The target was a PemK-like, MazF-like toxin of a type II toxin-antitoxin system from Haloferacales, possibly a single domain of the protein: MLLEQGAIIWAVDPFKDNGEGRPWLVIGNSEAPFHGEQYICLALTSKTYHDEALPLREDDYDDAPLSMQSHIMPWSVATIERKDIERYVTAVGRHPLEKALERLGRYIDIDD

The starting binder was an antibody Fv: VH: QVQLLESGAELARPGASVKLSCKASGYTFSKFAMQWVRQRPGQGLEWIGAILTFGGDTRYSQKFKGKATLTADTSSSTASMQLSSLASEDSAVYYCARDGPVIAYWGQGTSVTVSS VL: DIQMTQSPSSLSASLGGKVTITCKANQDIDNELAWYQHKPGKGPRLLIYYGSILQSGISSRFSGSGSGRDYSFSISNLEPEDAATYYCLQSIKSPYTFGGGTKLEIK

Structure prediction before any mutation:
């Protein structure tokens, strides 16, 4: 069974060495190498943050909304290994996913 | 609505094994992790372990490694726990619970009694 | 592993009163903490999650607060059905760990 694009998971934060988790948005699709063993993700945050963070509204979720007002951080990319996933949390619909991918695309375009 | 229905009470002898089941309904079983928790008589709640139903990956409390084995069958929406080499200290009520944003949905509990 | 120290282990209170229960973690758990009510013969019941958020359908007599390592849970205007055992649970990382529990009696 594979996680679908748009899933929000709780998984170990690769930048911490204590096994602590955080929420991640799965943005990688089935064409990515090692899809299913690894997932390309964006981090989420519930803290007050940068203007470029994308707020999630109640109607952005396909499942239950997150408990805190949460934001997608479209610059905060990581590859999350299946072994580090603790649980599925919820999911977002197509619109917030498209918005996040568009924003990430701006950040990784080739400079002039 | 989310429901978790656990199997009936078990009476077992020392050294036997028992398999407890937790049948889920009202949600997509293959998405959500299932947690297992016990309470021994007069004791608090103890976390046993979890299974990720979408891949079958398991995690166990160190105390329960080798004692508990968690499985999930997506075709029947059923999570199971096998307890092996039963001893009197394994007598307890065992709960399944669905995890997502938070653990909000619990089974009613299955009583296991181990007596000689 | 994260240790959760819950206090007190038991308490007795009068109808209409208020009680407060605490849980202290041995490391920062960033509000990944829930409070449960447990009565014999039933599965635990979620009351508060993310340290302070009231679960849907739960009376506002229940409240939670705290951050970092230190968390509190309160019941105001105590009613007879509040007699139960209460537990905190951290879920920031495996293994999940419960506090030792607090048995509340209503006198």

The site comprised target strand residues W10, G21 and E86 to V89, the helical R82, and loop segments including M1 to L3, N18 to E20, S67 and M68. Binder residues carry the prefix H: or L: for the heavy or light chain, target residues carry none, and numbering is sequential along each chain. All structures and binding effects described here were computed, not measured. Each mutant was built on, and compared with, the best design up to that point, termed the current lead.

For binding to the target, F to I at position H:32 was predicted to be very harmful. The original phenylalanine in CDR-H1 lay against Y88, whereas the mutant could not be placed on the target with confidence. A β-branched side chain may have been a poor substitute for the flat ring.

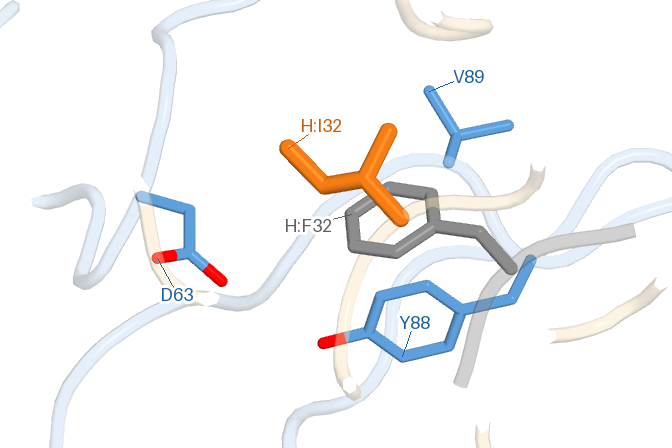
F to I at position H:32 with target D63, Y88 and V89, showing the old side chain in gray, the new one in orange and target residues in blue. The close-ups each come from a single predicted structure, whose polar contacts are dashed; only those that persist from model to model count as bonds in the text.

The mutant carrying E to Q at position L:32 was predicted to outperform the current lead, and replaced it. The CDR-L1 glutamate had rested against W10 and formed a salt bridge with R87. Glutamine kept only the W10 contact, while H:D57 settled against R82. The contacts do not readily explain the gain, but R87 had another acidic partner in H:D99, and a neutral amide may have been cheaper to bury beside tryptophan.

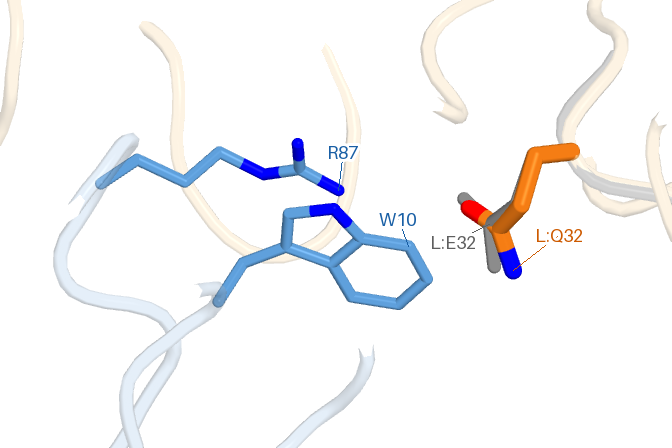
E to Q at position L:32, with target W10 and R87.

Relative to the current lead, L to F at position H:52 was expected to bind far worse. This CDR-H2 leucine had fitted against I85 and E86, and with phenylalanine no reliable complex emerged. The space probably could not accommodate a larger, rigid ring.

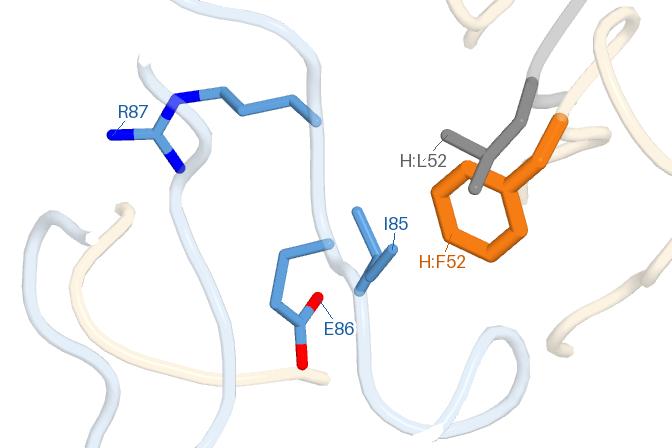
L to F at position H:52, with target I85, E86 and R87.

The mutation D to Q at position H:57, also in CDR-H2, was computed to be inconsequential for binding and was not retained. Aspartate had formed a salt bridge with R82; glutamine instead hydrogen-bonded to the R82 backbone and touched both R82 and K83. H:G55 lost its bond to R82, and H:R59 exchanged the backbone of K83 for that of E86. These gains and losses apparently balanced.

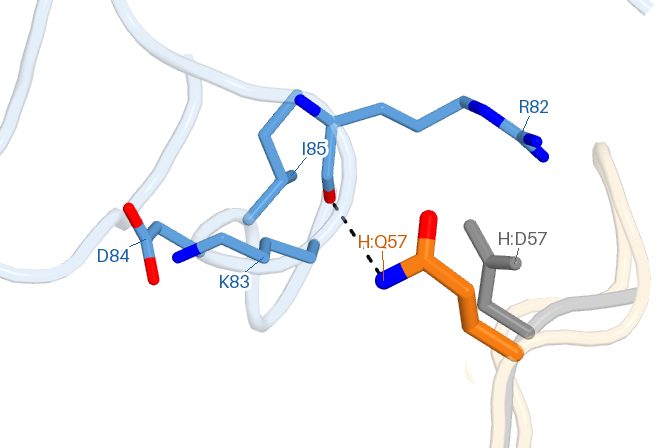
D to Q at position H:57, with target R82, K83, D84 and I85.

With Y to Q at position L:49, the binder surpassed the current lead in predicted binding and succeeded it, so that later mutants carried both light-chain glutamines. The tyrosine, a framework residue next to CDR-L2, had merely leaned on S67, whereas glutamine formed a hydrogen bond with it. An amide seemingly suited this small polar residue better than a ring did, even though L:S94 lost its hydrogen bond to E86.

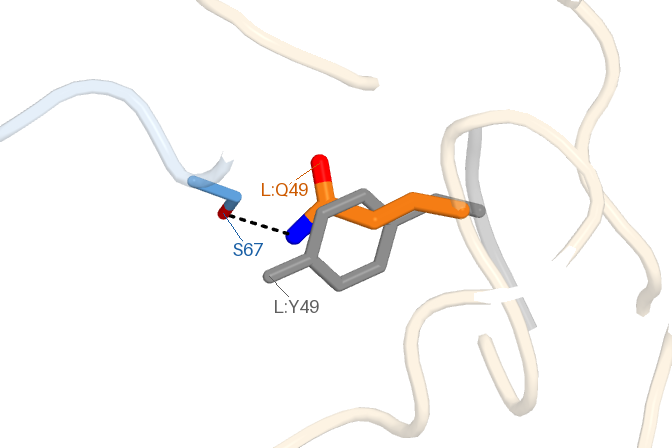
Y to Q at position L:49, with target S67.

Compared with this new lead, S to E at position L:94 was predicted to bind much more weakly. The CDR-L3 serine had only grazed E86, but glutamate pressed against it, bringing like charges together. H:G100 also lost its backbone hydrogen bond to R87. Repulsion plausibly outweighed the contacts gained elsewhere, which included a salt bridge from H:K31 to D63.

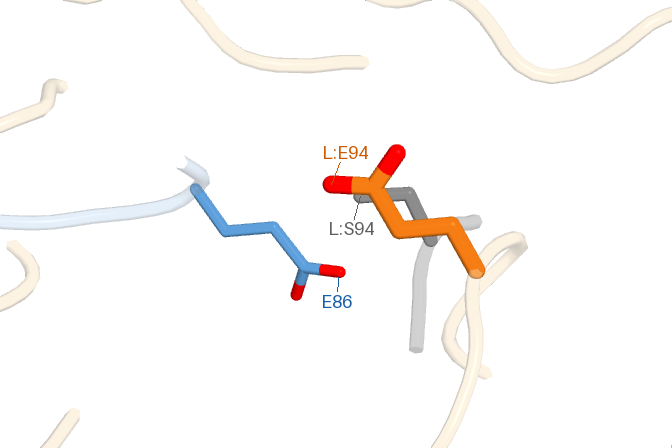
S to E at position L:94, with target E86.

In the calculations, G to A at position H:100 was harmful to binding. Glycine in CDR-H3 had bonded to R87 through its backbone. Alanine lost this bond and contacted V89, which H:P101 no longer reached. Even a methyl group therefore appeared to shift the loop, and new peripheral contacts with D63, E20 and N18 did not compensate.

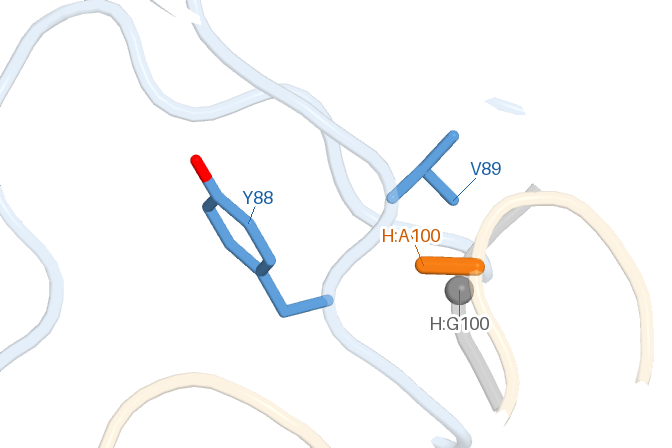
G to A at position H:100, with target Y88 and V89.

The mutant bearing F to L at position H:32 was predicted to underperform the current lead. Leucine still met Y88, and L:S94 regained its bond to E86. As with isoleucine, hydrophobicity was insufficient, suggesting that the breadth or aromatic character of phenylalanine mattered.

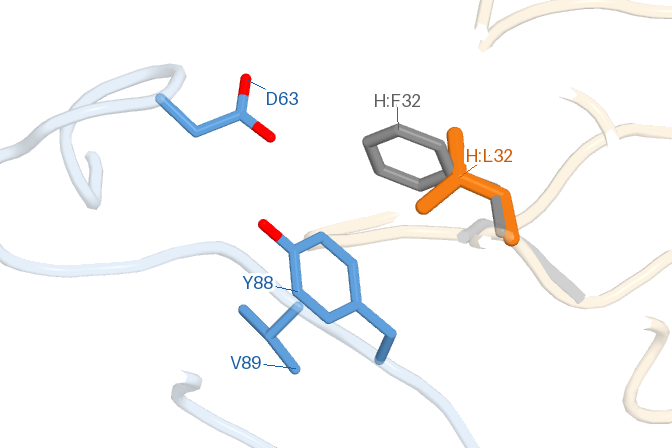
F to L at position H:32, with target D63, Y88 and V89.

Relative to the current lead, L to T at position H:52 was modelled as binding worse. Threonine kept the contact with E86 but lost I85, which H:F54 took up. Hydrogen bonds from H:G55 to R82, H:G100 to R87 and L:Q49 to S67 also disappeared. Together with the phenylalanine result, this suggested a space matched to leucine, which a shorter, polar residue underfilled.

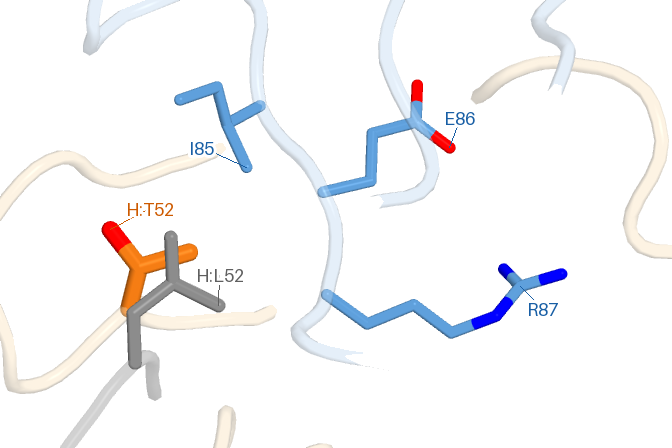
L to T at position H:52, with target I85, E86 and R87.

For predicted binding, D to N at position L:30 made little difference, and the lead stood. The CDR-L1 aspartate had formed a salt bridge with K47 while lying near the like-charged E20; asparagine made no persistent target contact. Removing an attraction and a repulsion together probably left the balance unchanged.

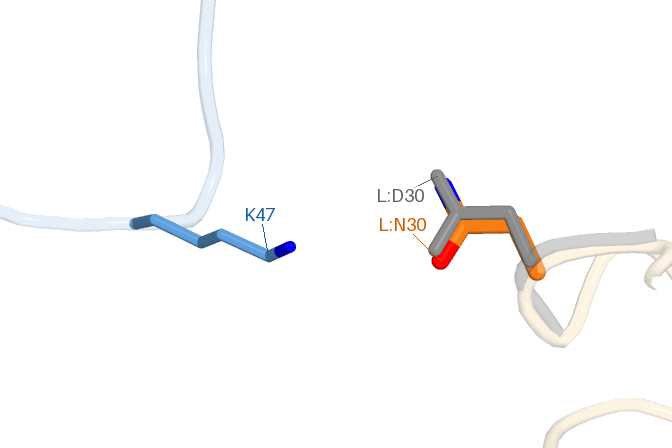
D to N at position L:30, with target K47.

The binder with A to P at position H:33 fell far short of the current lead in computed binding. Proline touched R87, as the CDR-H1 alanine had, but R87 lost its salt bridge with H:D99 and its bond to H:G100, bonding instead to H:P101 and L:Q32. The bond from H:G55 to R82 was also lost. The constrained ring probably disturbed the arrangement around the arginine, and the substitute bonds seemed poor compensation.

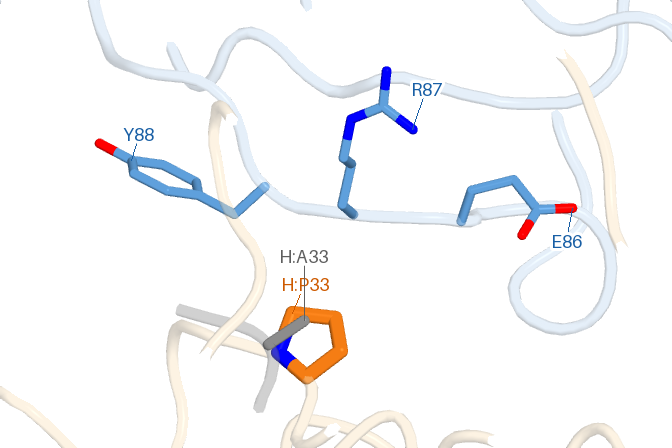
A to P at position H:33, with target E86, R87 and Y88.

Against the current lead, F to M at position H:32 was expected to bind less well. Methionine preserved contact with Y88, and both L:S94 and L:Y96 gained bonds to E86. All three non-aromatic replacements had thus fared worse, consistent with a preference for a ring beside the target tyrosine.

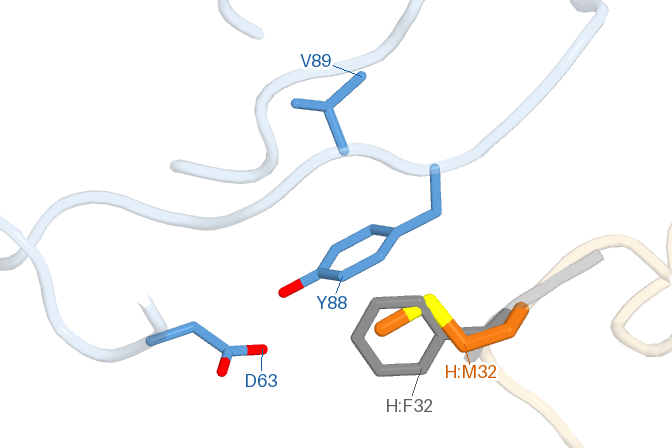
F to M at position H:32, with target D63, Y88 and V89.

The mutation K to R at position H:31 was predicted to be essentially neutral for binding and was not adopted. Like the CDR-H1 lysine, arginine lay against Y88, and it added a salt bridge with D63. Such a pair may contribute little where water competes for both charges.

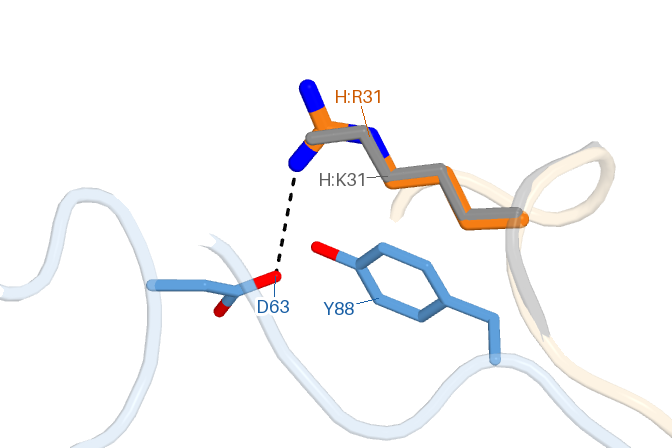
K to R at position H:31, with target D63 and Y88.

The mutant carrying A to D at position H:33 was predicted to underperform the current lead by a wide margin. Alanine had sat against R87, yet an acid here gave no dependable model of the complex, despite the prospect of charge pairing. As proline had also fared badly, the position probably had little room for more than a methyl group.

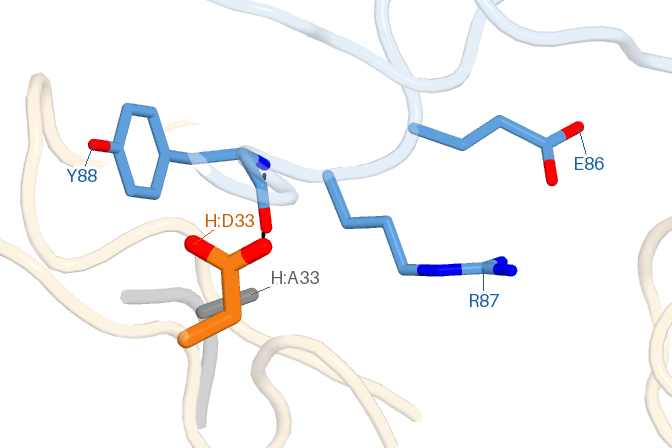
A to D at position H:33, with target E86, R87 and Y88.

Relative to the current lead, G to D at position H:100 was computed to bind far worse. Aspartate lost the backbone bond to R87 and found no stable target partner. The salt bridge from H:D99 to R87 and the contact of H:P101 with V89 vanished too, although H:V102 now touched R87. Like alanine, but more severely, it seemed to disrupt a loop conformation that depended on glycine.

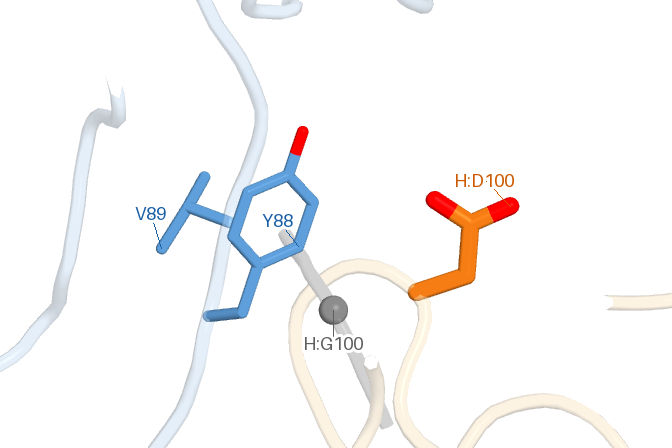
G to D at position H:100, with target Y88 and V89.

For binding to the target, Y to F at position L:50 had no appreciable predicted effect and was not carried forward. The CDR-L2 tyrosine had contacted S67 and M68, while phenylalanine retained only M68. The hydroxyl group therefore appeared dispensable.

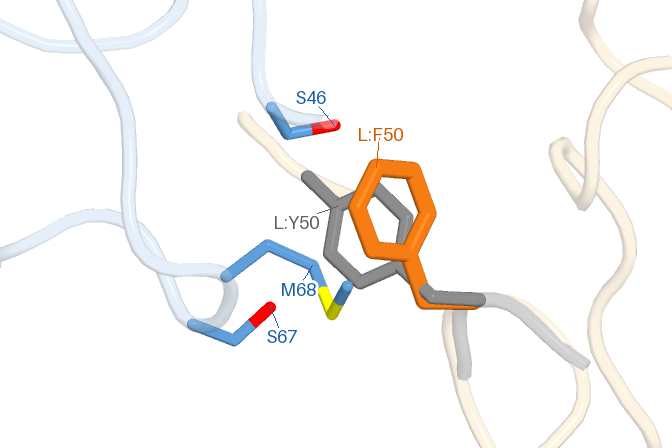
Y to F at position L:50, with target S46, S67 and M68.

The binder bearing Y to G at position L:96 trailed the current lead greatly in predicted binding. The CDR-L3 tyrosine had hydrogen-bonded to R87, and without it the docking arrangement became uncertain. Glycine presumably also left a cavity and loosened the loop, so the loss could not be assigned to the hydrogen bond alone.

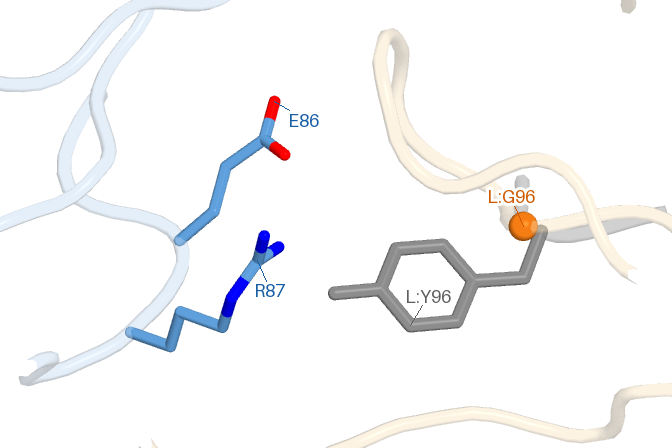
Y to G at position L:96, with target E86 and R87.

The best design overall combined E to Q at position L:32 with Y to Q at position L:49, and was predicted to bind far better than the starting Fv, through a confidently modelled interface: VH: QVQLLESGAELARPGASVKLSCKASGYTFSKFAMQWVRQRPGQGLEWIGAILTFGGDTRYSQKFKGKATLTADTSSSTASMQLSSLASEDSAVYYCARDGPVIAYWGQGTSVTVSS VL: DIQMTQSPSSLSASLGGKVTITCKANQDIDNQLAWYQHKPGKGPRLLIQYGSILQSGISSRFSGSGSGRDYSFSISNLEPEDAATYYCLQSIKSPYTFGGGTKLEIK

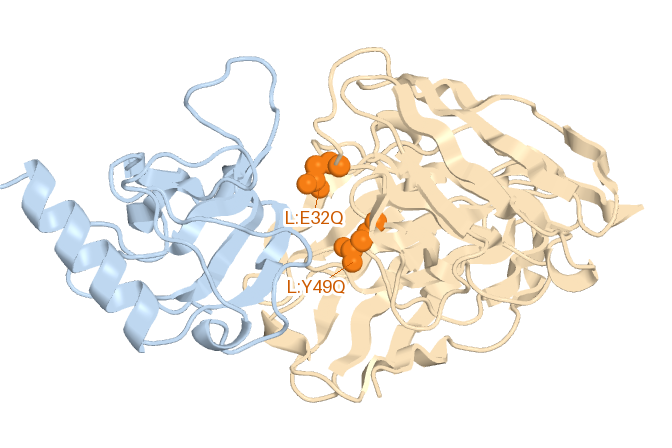
The whole final complex, with the target in pale blue, the binder in pale orange and the side chains that differ from the start as orange spheres.

Taken together, the predictions favored a binder organized around target I85 to V89, and R87 above all. That arginine was held by an acid at H:99, the backbone of glycine at H:100 and tyrosine at L:96, with a small alanine at H:33 alongside. Flanking it, the models preferred phenylalanine at H:32 against Y88 and leucine at H:52 against I85 and E86. In the light chain, they favored neutral amides at L:32 beside W10 and at L:49 for bonding to S67. Positions H:31, H:57, L:30 and L:50 each tolerated a related side chain without benefit. The predictions disfavored an acid at L:94 facing E86, larger residues at H:33 or H:100, aliphatic replacements at H:32, a bulkier or smaller residue at H:52, and removal of the L:96 side chain.